The binder covers a mostly helical surface of the Nucleotide modification associated domain-containing protein, where charged side chains lie among leucines, isoleucines and tyrosines, with a loop along one edge. The target shown may be a single domain of that protein, and the binder is a nanobody of 124 residues.

Target sequence: MSNETDTRNKINEIMEAMEDLLLYKNRLYGNSALNPKQIFYKGDAVNSILIRLDDKLGRIMANTDEKPRINDVADIIGYCTLLLISMGVDKADIDNLRD

Starting nanobody: QVQLVETGGGLVQPGGSLRLSCTASGFTFSSYSMNWVRQAPGKGLEWLSLITPLLGLTSYADSVKGRFTISRDNAKNTLYLQMNSLQPDDTAVYFCARSAPTDFGNLGILLDHWGQGTQVTVSS

Predicted structure:
Amino acid sequence: MSNETDTRNKINEIMEAMEDLLLYKNRLYGNSALNPKQIFYKGDAVNSILIRLDDKLGRIMANTDEKPRINDVADIIGYCTLLLISMGVDKADIDNLRD
Amino acid sequence: QVQLVETGGGLVQPGGSLRLSCTASGFTFSSYSMNWVRQAPGKGLEWLSLITPLLGLTSYADSVKGRFTISRDNAKNTLYLQMNSLQPDDTAVYFCARSAPTDFGNLGILLDHWGQGTQVTVSS
């Protein structure tokens, strides 16, 4: 089996697992993980997500002697997904990136 | 041990300016979002501003937008708040505070470590 075929299989596995994880975390979105009593910050959704991405990347860059934690990498994927959603990106927009 | 120490508070006349500093130790300052929060006499806590560690993205409460500027110097482990056009209702104890790390799905800001605060008094 070629390295290209193995990479395709791994991409599919990871993306399926990430979909399941993000749907799971999104289901929890309204009850305990969201803005519970923290009324301190009220920026728009895009800016709030960028702030979270900066925080995750900042931690990874500060610890260059260690591999990134899986949870931080997964959260980055999740925030990037939410960023696309909050920007109003749809399937047609993504399909156009092939050009 | 995480420590945050605010300096630069004092007495200032209305319309004046002050620059607060917060020196951090005991953690990797360059990997955390940092915040300013104030508490006026007899009032609750009011969050004022946040700055992110990597890109320096900022956010401000409506009450201070255009008058206050948050900044950081990661090489000096120091957070700043430039306060301009101060008015008597800006009188408060000002705290710097570190954002707690959060997991995906939690969009709130949690402040896990606080300084002792510095008093700012605006009066004629």

Every structure here is computed, and every verdict on binding comes from a prediction about the interface, not a measurement. Each mutant is made from the template, the best design so far, and compared with it. Residues belong to the nanobody unless marked as the target's, and numbering runs sequentially along each chain instead of following an antibody scheme.

## Positions 53 and 107

What do P53->N and L107->F do, given that P53 in CDR2 grazes target D54 and D55, while L107 in CDR3 rests on target Y29 and hydrogen-bonds through its backbone to target R52?

Predicted binding is about the same, so the starting design remains the template. N53 makes a backbone hydrogen bond to target D54, and F107 settles among target A33, P36, I49, R52, Y79 and L82. These richer contacts leave the lack of gain unexplained.

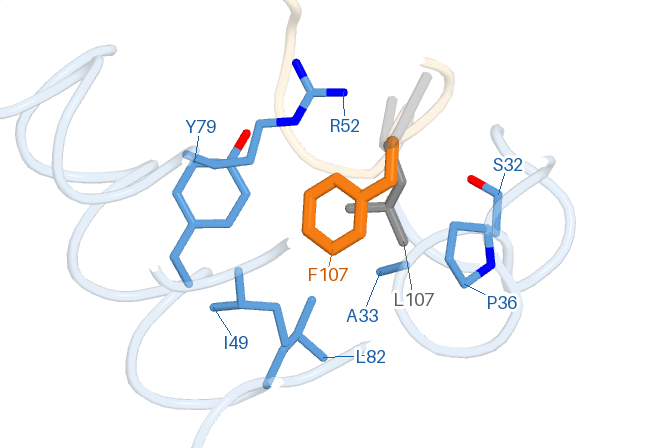
L107->F is shown with the old side chain gray, the new one orange, and target residues including I49, R52 and Y79 blue. Throughout, dashed lines are the polar contacts of just the one model drawn; the discussion ignores those that don't recur across predictions.

## Positions 32 and 52

Y32 in CDR1 brushes target D55, and T52 in CDR2 lies against target I51 and D54, hydrogen-bonding to the latter. How do Y32->R and T52->G fare?

The pair is computed to be neutral and is not kept. Glycine loses the side-chain bond, but G56 and L57 gain backbone bonds to target D54, and S59 bonds to target Y41, which may compensate.

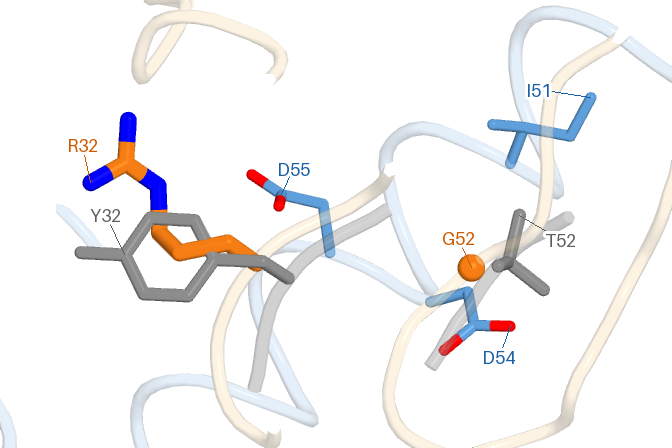
T52->G and Y32->R appear beside target I51, D54 and D55.

## Positions 54 and 103

What follows from L54->N and D103->L? L54 in CDR2 touches target L57 and M61 and has a backbone bond to target D54. D103 in CDR3 hydrogen-bonds to target N71, near the like charge of target D75.

This mutant is predicted to impair binding. It has no reliable modelled pose, so contacts cannot show which substitution is responsible.

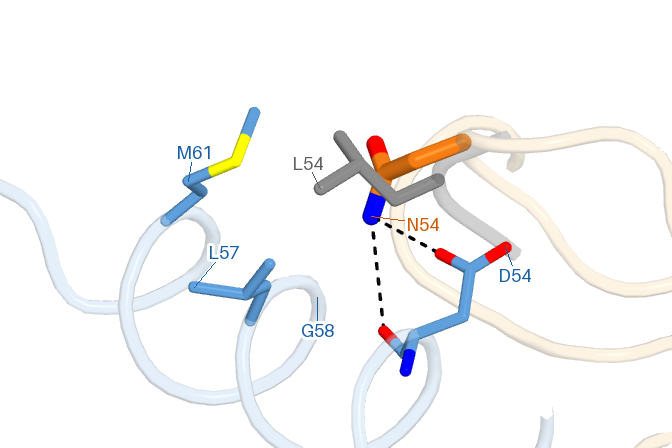
L54->N is drawn with target D54, L57, G58 and M61.

## Positions 32 and 50

With Y32 at the fringe of target D55 and the nanobody's L50 against target I51, what comes of Y32->H and L50->P?

Together they are expected to hurt, and the binder's placement is uncertain. Proline might distort the strand leading into CDR2, since it lacks a backbone amide hydrogen, but its effect is not isolated.

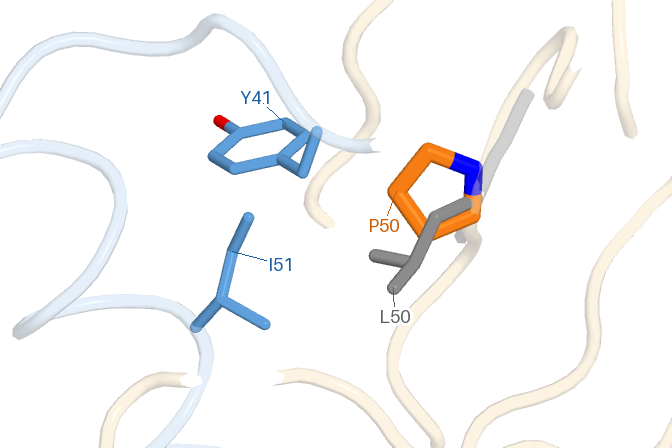
The nanobody's L50->P is shown near target Y41 and I51.

## Positions 52 and 55

T52 contacts target I51 and hydrogen-bonds to target D54, which L55 also meets by packing and through a backbone bond. What is the effect of T52->S and L55->F?

The substitutions are predicted to improve binding, and both enter the template. S52 and F55 preserve the bonds and packing at target D54, while N106 comes to rest on target Y29. A smaller hydroxyl-bearing residue and a broader hydrophobe may seat CDR2 better, though neither can be credited alone.

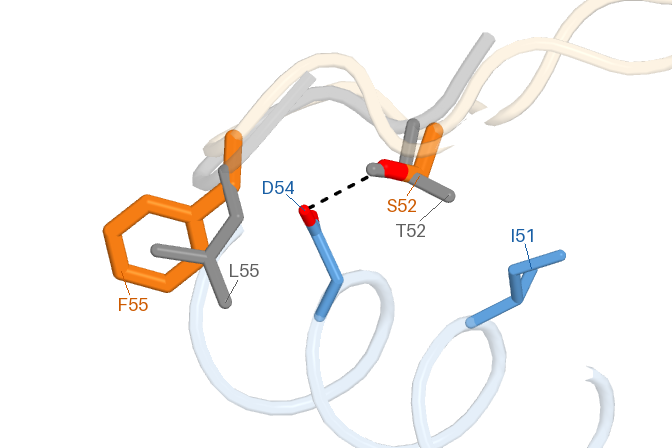
T52->S and L55->F appear with target I51 and D54.

## Positions 109 and 111

How does CDR3 respond to I109->V and L111->Q? I109 pairs its backbone with that of target I39 and leans on target Y41, while L111 lies against target I39.

Little change in binding is expected, and the template stays. Both new residues only graze target I39, suggesting that close packing by these side chains is dispensable.

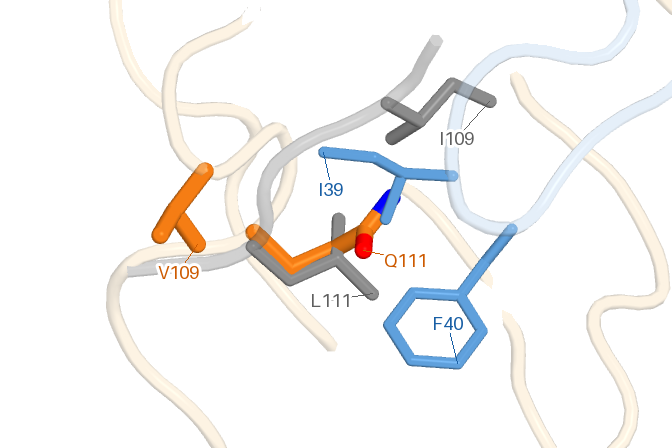
I109->V and L111->Q are shown by target I39 and F40, with the old binder laid onto the new pose.

## Positions 52 and 54

S52 and the backbone of L54 both hydrogen-bond to target D54, and L54 covers target L57, G58 and M61. What happens with S52->D and L54->G?

The combination is computed to be unfavorable, and no dependable pose emerges. Plausibly, aspartate repels target D54, while glycine gives up packing and loosens the loop.

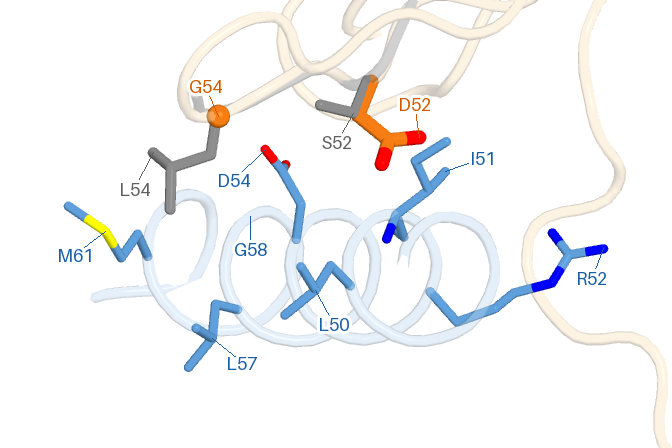
L54->G and S52->D are laid onto the template's pose near target D54, L57 and M61.

## Positions 105 and 110

What about G105->P and L110->V in CDR3, where G105 skims target Y29 and Y79 and L110 sits against target Q38?

This mutant is predicted to boost binding greatly and becomes the template. P105 nestles against target K25, Y29 and A33, whereas V110 hardly reaches target Q38. Elsewhere, D103 gains a salt bridge to target K56, S33 a hydrogen bond to target D55, and F104 a backbone bond to target Y79. Proline may both fill space and stiffen the loop in a useful shape, although valine could contribute.

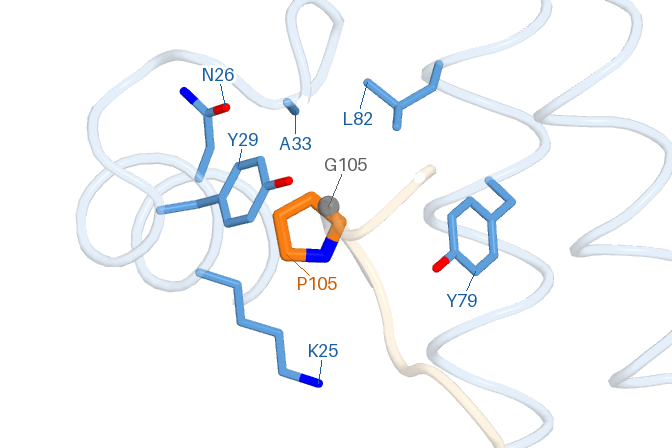
G105->P is drawn among target residues including K25, Y29, A33 and Y79.

## Positions 50, 54, 59 and 103

How do L50->N, L54->H, S59->Y and D103->R work together? The nanobody's L50 rests on target I51; L54 meets target D54, L57, G58 and M61; and S59 brushes target N47 and I51. D103 pairs with target K56, near target D75, and has a backbone bond to target Y79.

They are predicted to diminish binding. Y59 reaches target I51, but N50 nearly lets go of it, and H54 lacks the backbone bond to target D54. R103 puts a positive charge beside target K56, so repulsion in place of a salt bridge is one likely cost.

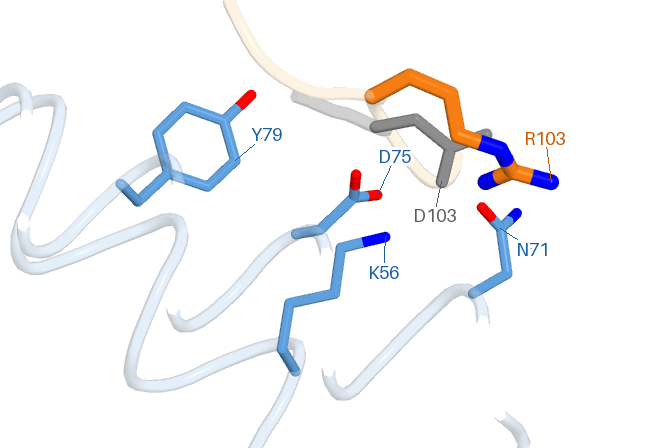
D103->R appears with target K56, N71, D75 and Y79.

## Positions 58, 104, 107 and 108

F104 occupies a pocket formed by target L22, K25, D75, G78, Y79 and L82, and L107 touches target S48, I49 and Y79. The backbones of T58 and G108 bond to target N47 and R52, respectively. What do T58->V, F104->K, L107->G and G108->L bring?

They are expected to hurt badly. The pose shifts, and neither K104 nor G107 holds a lasting contact, although V58 keeps its bond and L108 finds target I39. Losing hydrophobic side chains around target Y79 probably unseats CDR3.

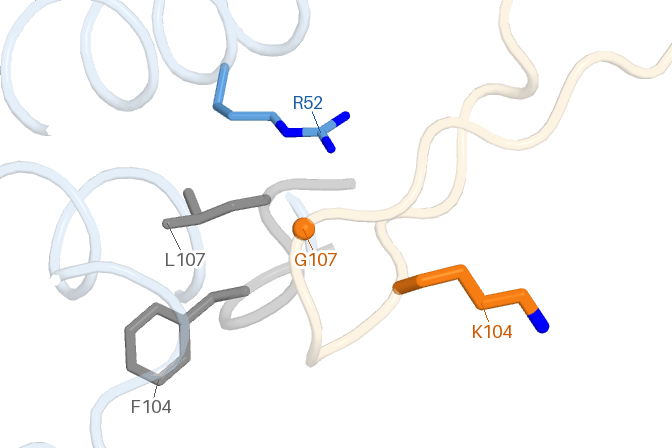
F104->K and L107->G are shown near target R52, with the old binder laid onto the new pose.

## Positions 54 and 106

What results from L54->R and N106->Q? L54 spans target D54, L57, G58 and M61, while N106 lies on target Y29 and hydrogen-bonds to target Q38 and Y79.

Computed binding is essentially unchanged, so the template stands. Contacts with target L57 and Q38 drop away, but the backbone bonds and the other packing survive. Arginine's long aliphatic stem may stand in for leucine against target M61.

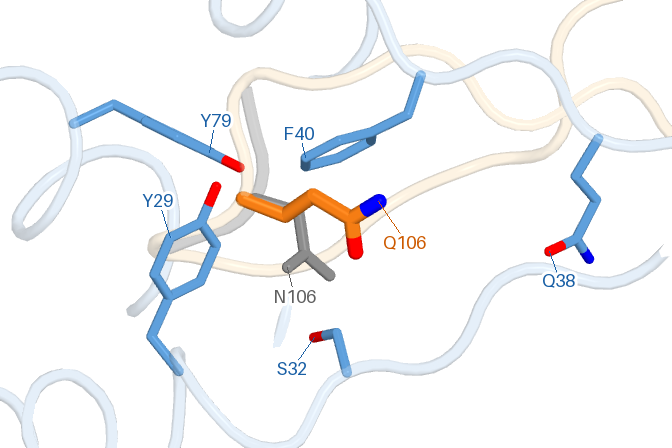
N106->Q is drawn with target residues including Y29, Q38 and Y79.

## Positions 33 and 52

S33 in CDR1 hydrogen-bonds to target D55, as S52 does to target D54. Where do S33->D and S52->I lead?

The mutant is computed to be strongly unfavorable and cannot be placed with confidence. A likely reason is that both target carboxylates lose a hydroxyl partner, receiving a like charge or a bulky nonpolar group instead.

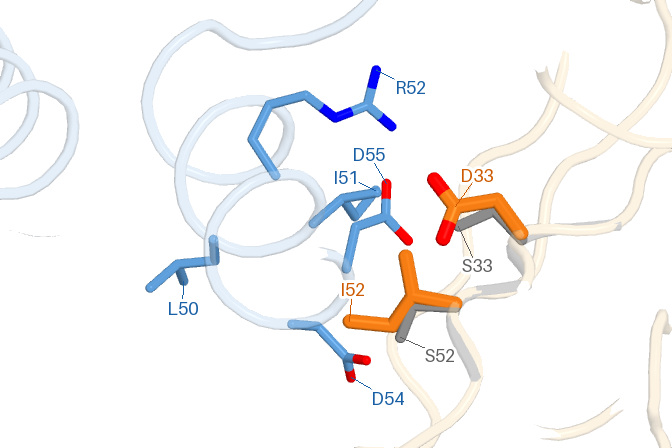
S33->D and S52->I are laid onto the template's pose by target I51, D54 and D55.

## Positions 31, 54, 101 and 108

S31 grazes target G58 and A62; L54 meets target D54, L57, G58 and M61; P101 skims target R59; and G108 has a backbone bond to target R52. How do S31->A, L54->V, P101->D and G108->D fare?

The set is expected to help, and all four join the template. D101 forms salt bridges with target K56 and R59, A31 rests on target R59, and V54 retains target D54 and M61. D108 only brushes target Y29 and K37. The new charge pairing may outweigh the nearness of D101 to target D72, but no mutant tests it separately.

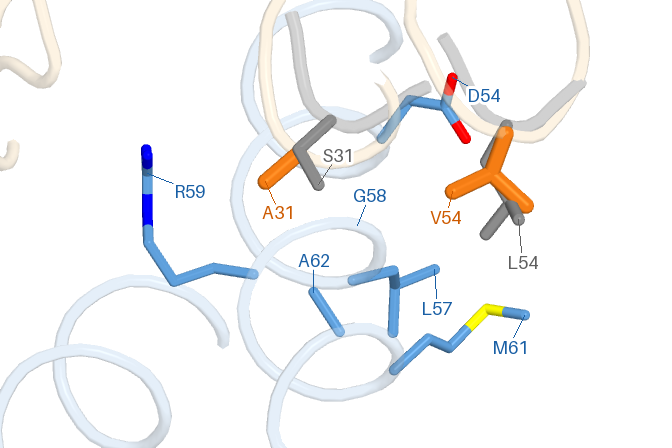
L54->V and S31->A appear with target residues including D54, R59 and M61.

## Positions 33 and 104

What do S33->K and F104->G do, when S33 bonds to target D55 and F104 fills the pocket by target L22, Y79 and L82?

They are predicted to impair binding severely. K33 lies near the like charge of target R52, and G104 offers only backbone bonds, to target K25 and D75. P105 moves from target Y29 toward target L22 and G78, and D103 loses its salt bridge. Repulsion and removal of the ring could both matter.

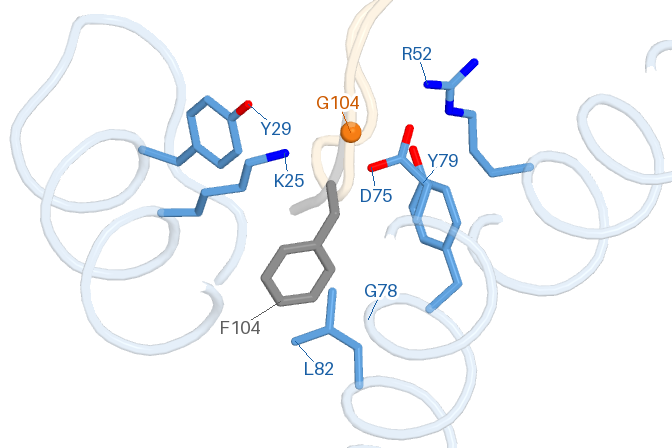
F104->G is shown among target residues including K25, D75, Y79 and L82.

## Positions 52 and 102

S52 hydrogen-bonds to target D54, and the backbone of T102 to target K56. What follows from S52->G and T102->N?

This pair is expected to hurt. N102 keeps its backbone bond, but G52 scarcely reaches target D54, and N106 loses its backbone bond to target R52. The missing hydroxyl may matter, yet glycine here was tolerated alongside Y32->R, when neighbors gained bonds. The cost may therefore depend on context or come from N102.

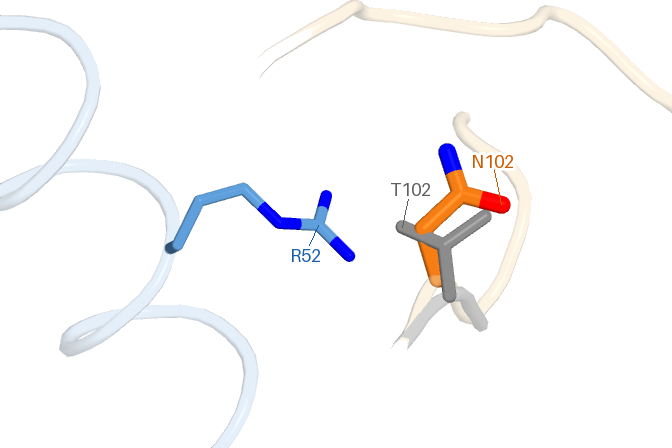
T102->N is drawn beside target R52.

## Positions 33, 52, 54 and 104

What comes of S33->F, S52->A, V54->A and F104->M? The serines bond to target D55 and D54, V54 touches target D54 and M61, and F104 sits in its pocket by target Y79.

The substitutions are predicted to diminish binding sharply. With no trustworthy pose, the cause is uncertain, though losing both hydroxyls and the pocket's aromatic ring could weaken separate parts of the interface at once.

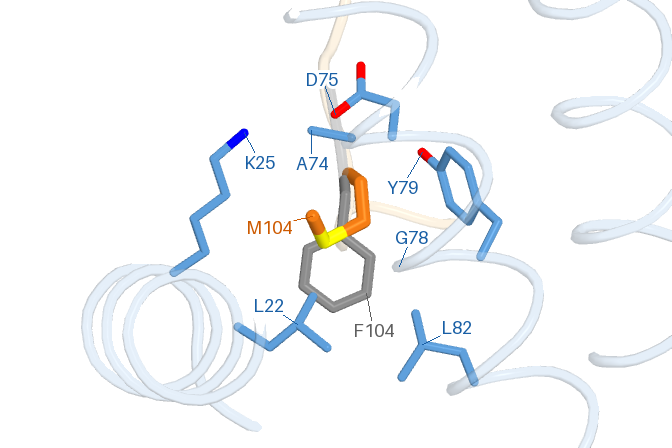
F104->M appears with target residues including L22, K25, Y79 and L82.

## Positions 30, 32, 102 and 108

S30 brushes target G58, Y32 skims target D55 and R59, and D108 grazes target Y29 and K37, while T102 has its backbone bond to target K56. What is the effect of S30->Y, Y32->D, T102->W and D108->N?

The mutant is computed to be unfavorable and is not kept. D32 loses steady contact, yet Y30 reaches target A62, W102 lies on target R52 and D55, and N108 gains a backbone bond to target R52. The contacts do not readily explain the decline.

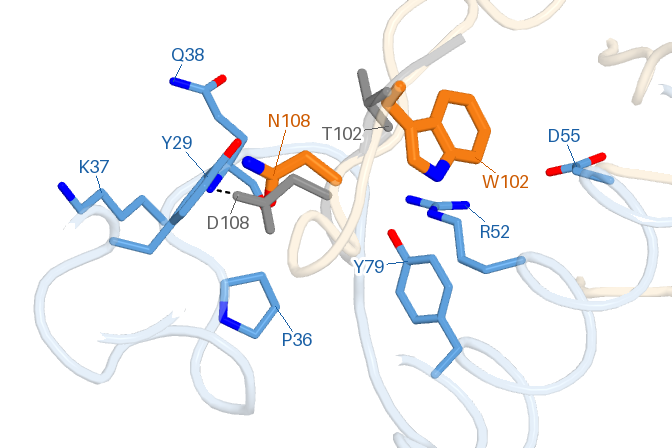
T102->W and D108->N are shown with target residues including Y29, K37, R52 and D55.

## The resulting design

The best design carries S31->A, T52->S, L54->V, L55->F, P101->D, G105->P, G108->D and L110->V. It is predicted to bind far better than the starting nanobody, with moderate confidence in the modelled interface.

Final sequence: QVQLVETGGGLVQPGGSLRLSCTASGFTFSAYSMNWVRQAPGKGLEWLSLISPVFGLTSYADSVKGRFTISRDNAKNTLYLQMNSLQPDDTAVYFCARSADTDFPNLDIVLDHWGQGTQVTVSS

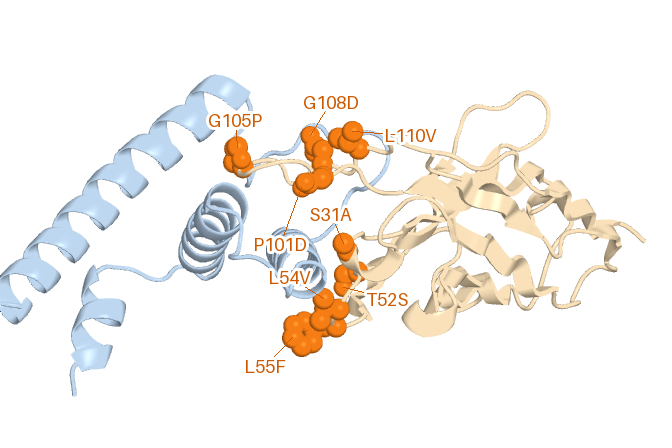
The whole final complex shows the target in pale blue and the binder in pale orange, with side chains that differ from the start as orange spheres.

## What this target wants

In CDR3, the predictions favor an aromatic F104 in the pocket by target L22, Y79 and L82, a rigid P105 against target K25 and Y29, and a hydrophobe at 107. Acidic residues at 101 and 103 complement target K56, with D101 also reaching target R59.

In CDR1 and CDR2, they favor small hydroxyl side chains at 33 and 52, facing target D55 and D54, with leucine at 50 against target I51 and phenylalanine at 55. Position 54 accommodates leucine, valine or arginine, each of which reaches target M61 and keeps the backbone bond to target D54.

The predictions argue against replacing F104, putting charge or bulk at 33 or 52, removing the acid at 103, or placing proline or asparagine at 50. Added contacts alone do not ensure a predicted gain. Because every mutant combines substitutions, these preferences for single positions remain inferences.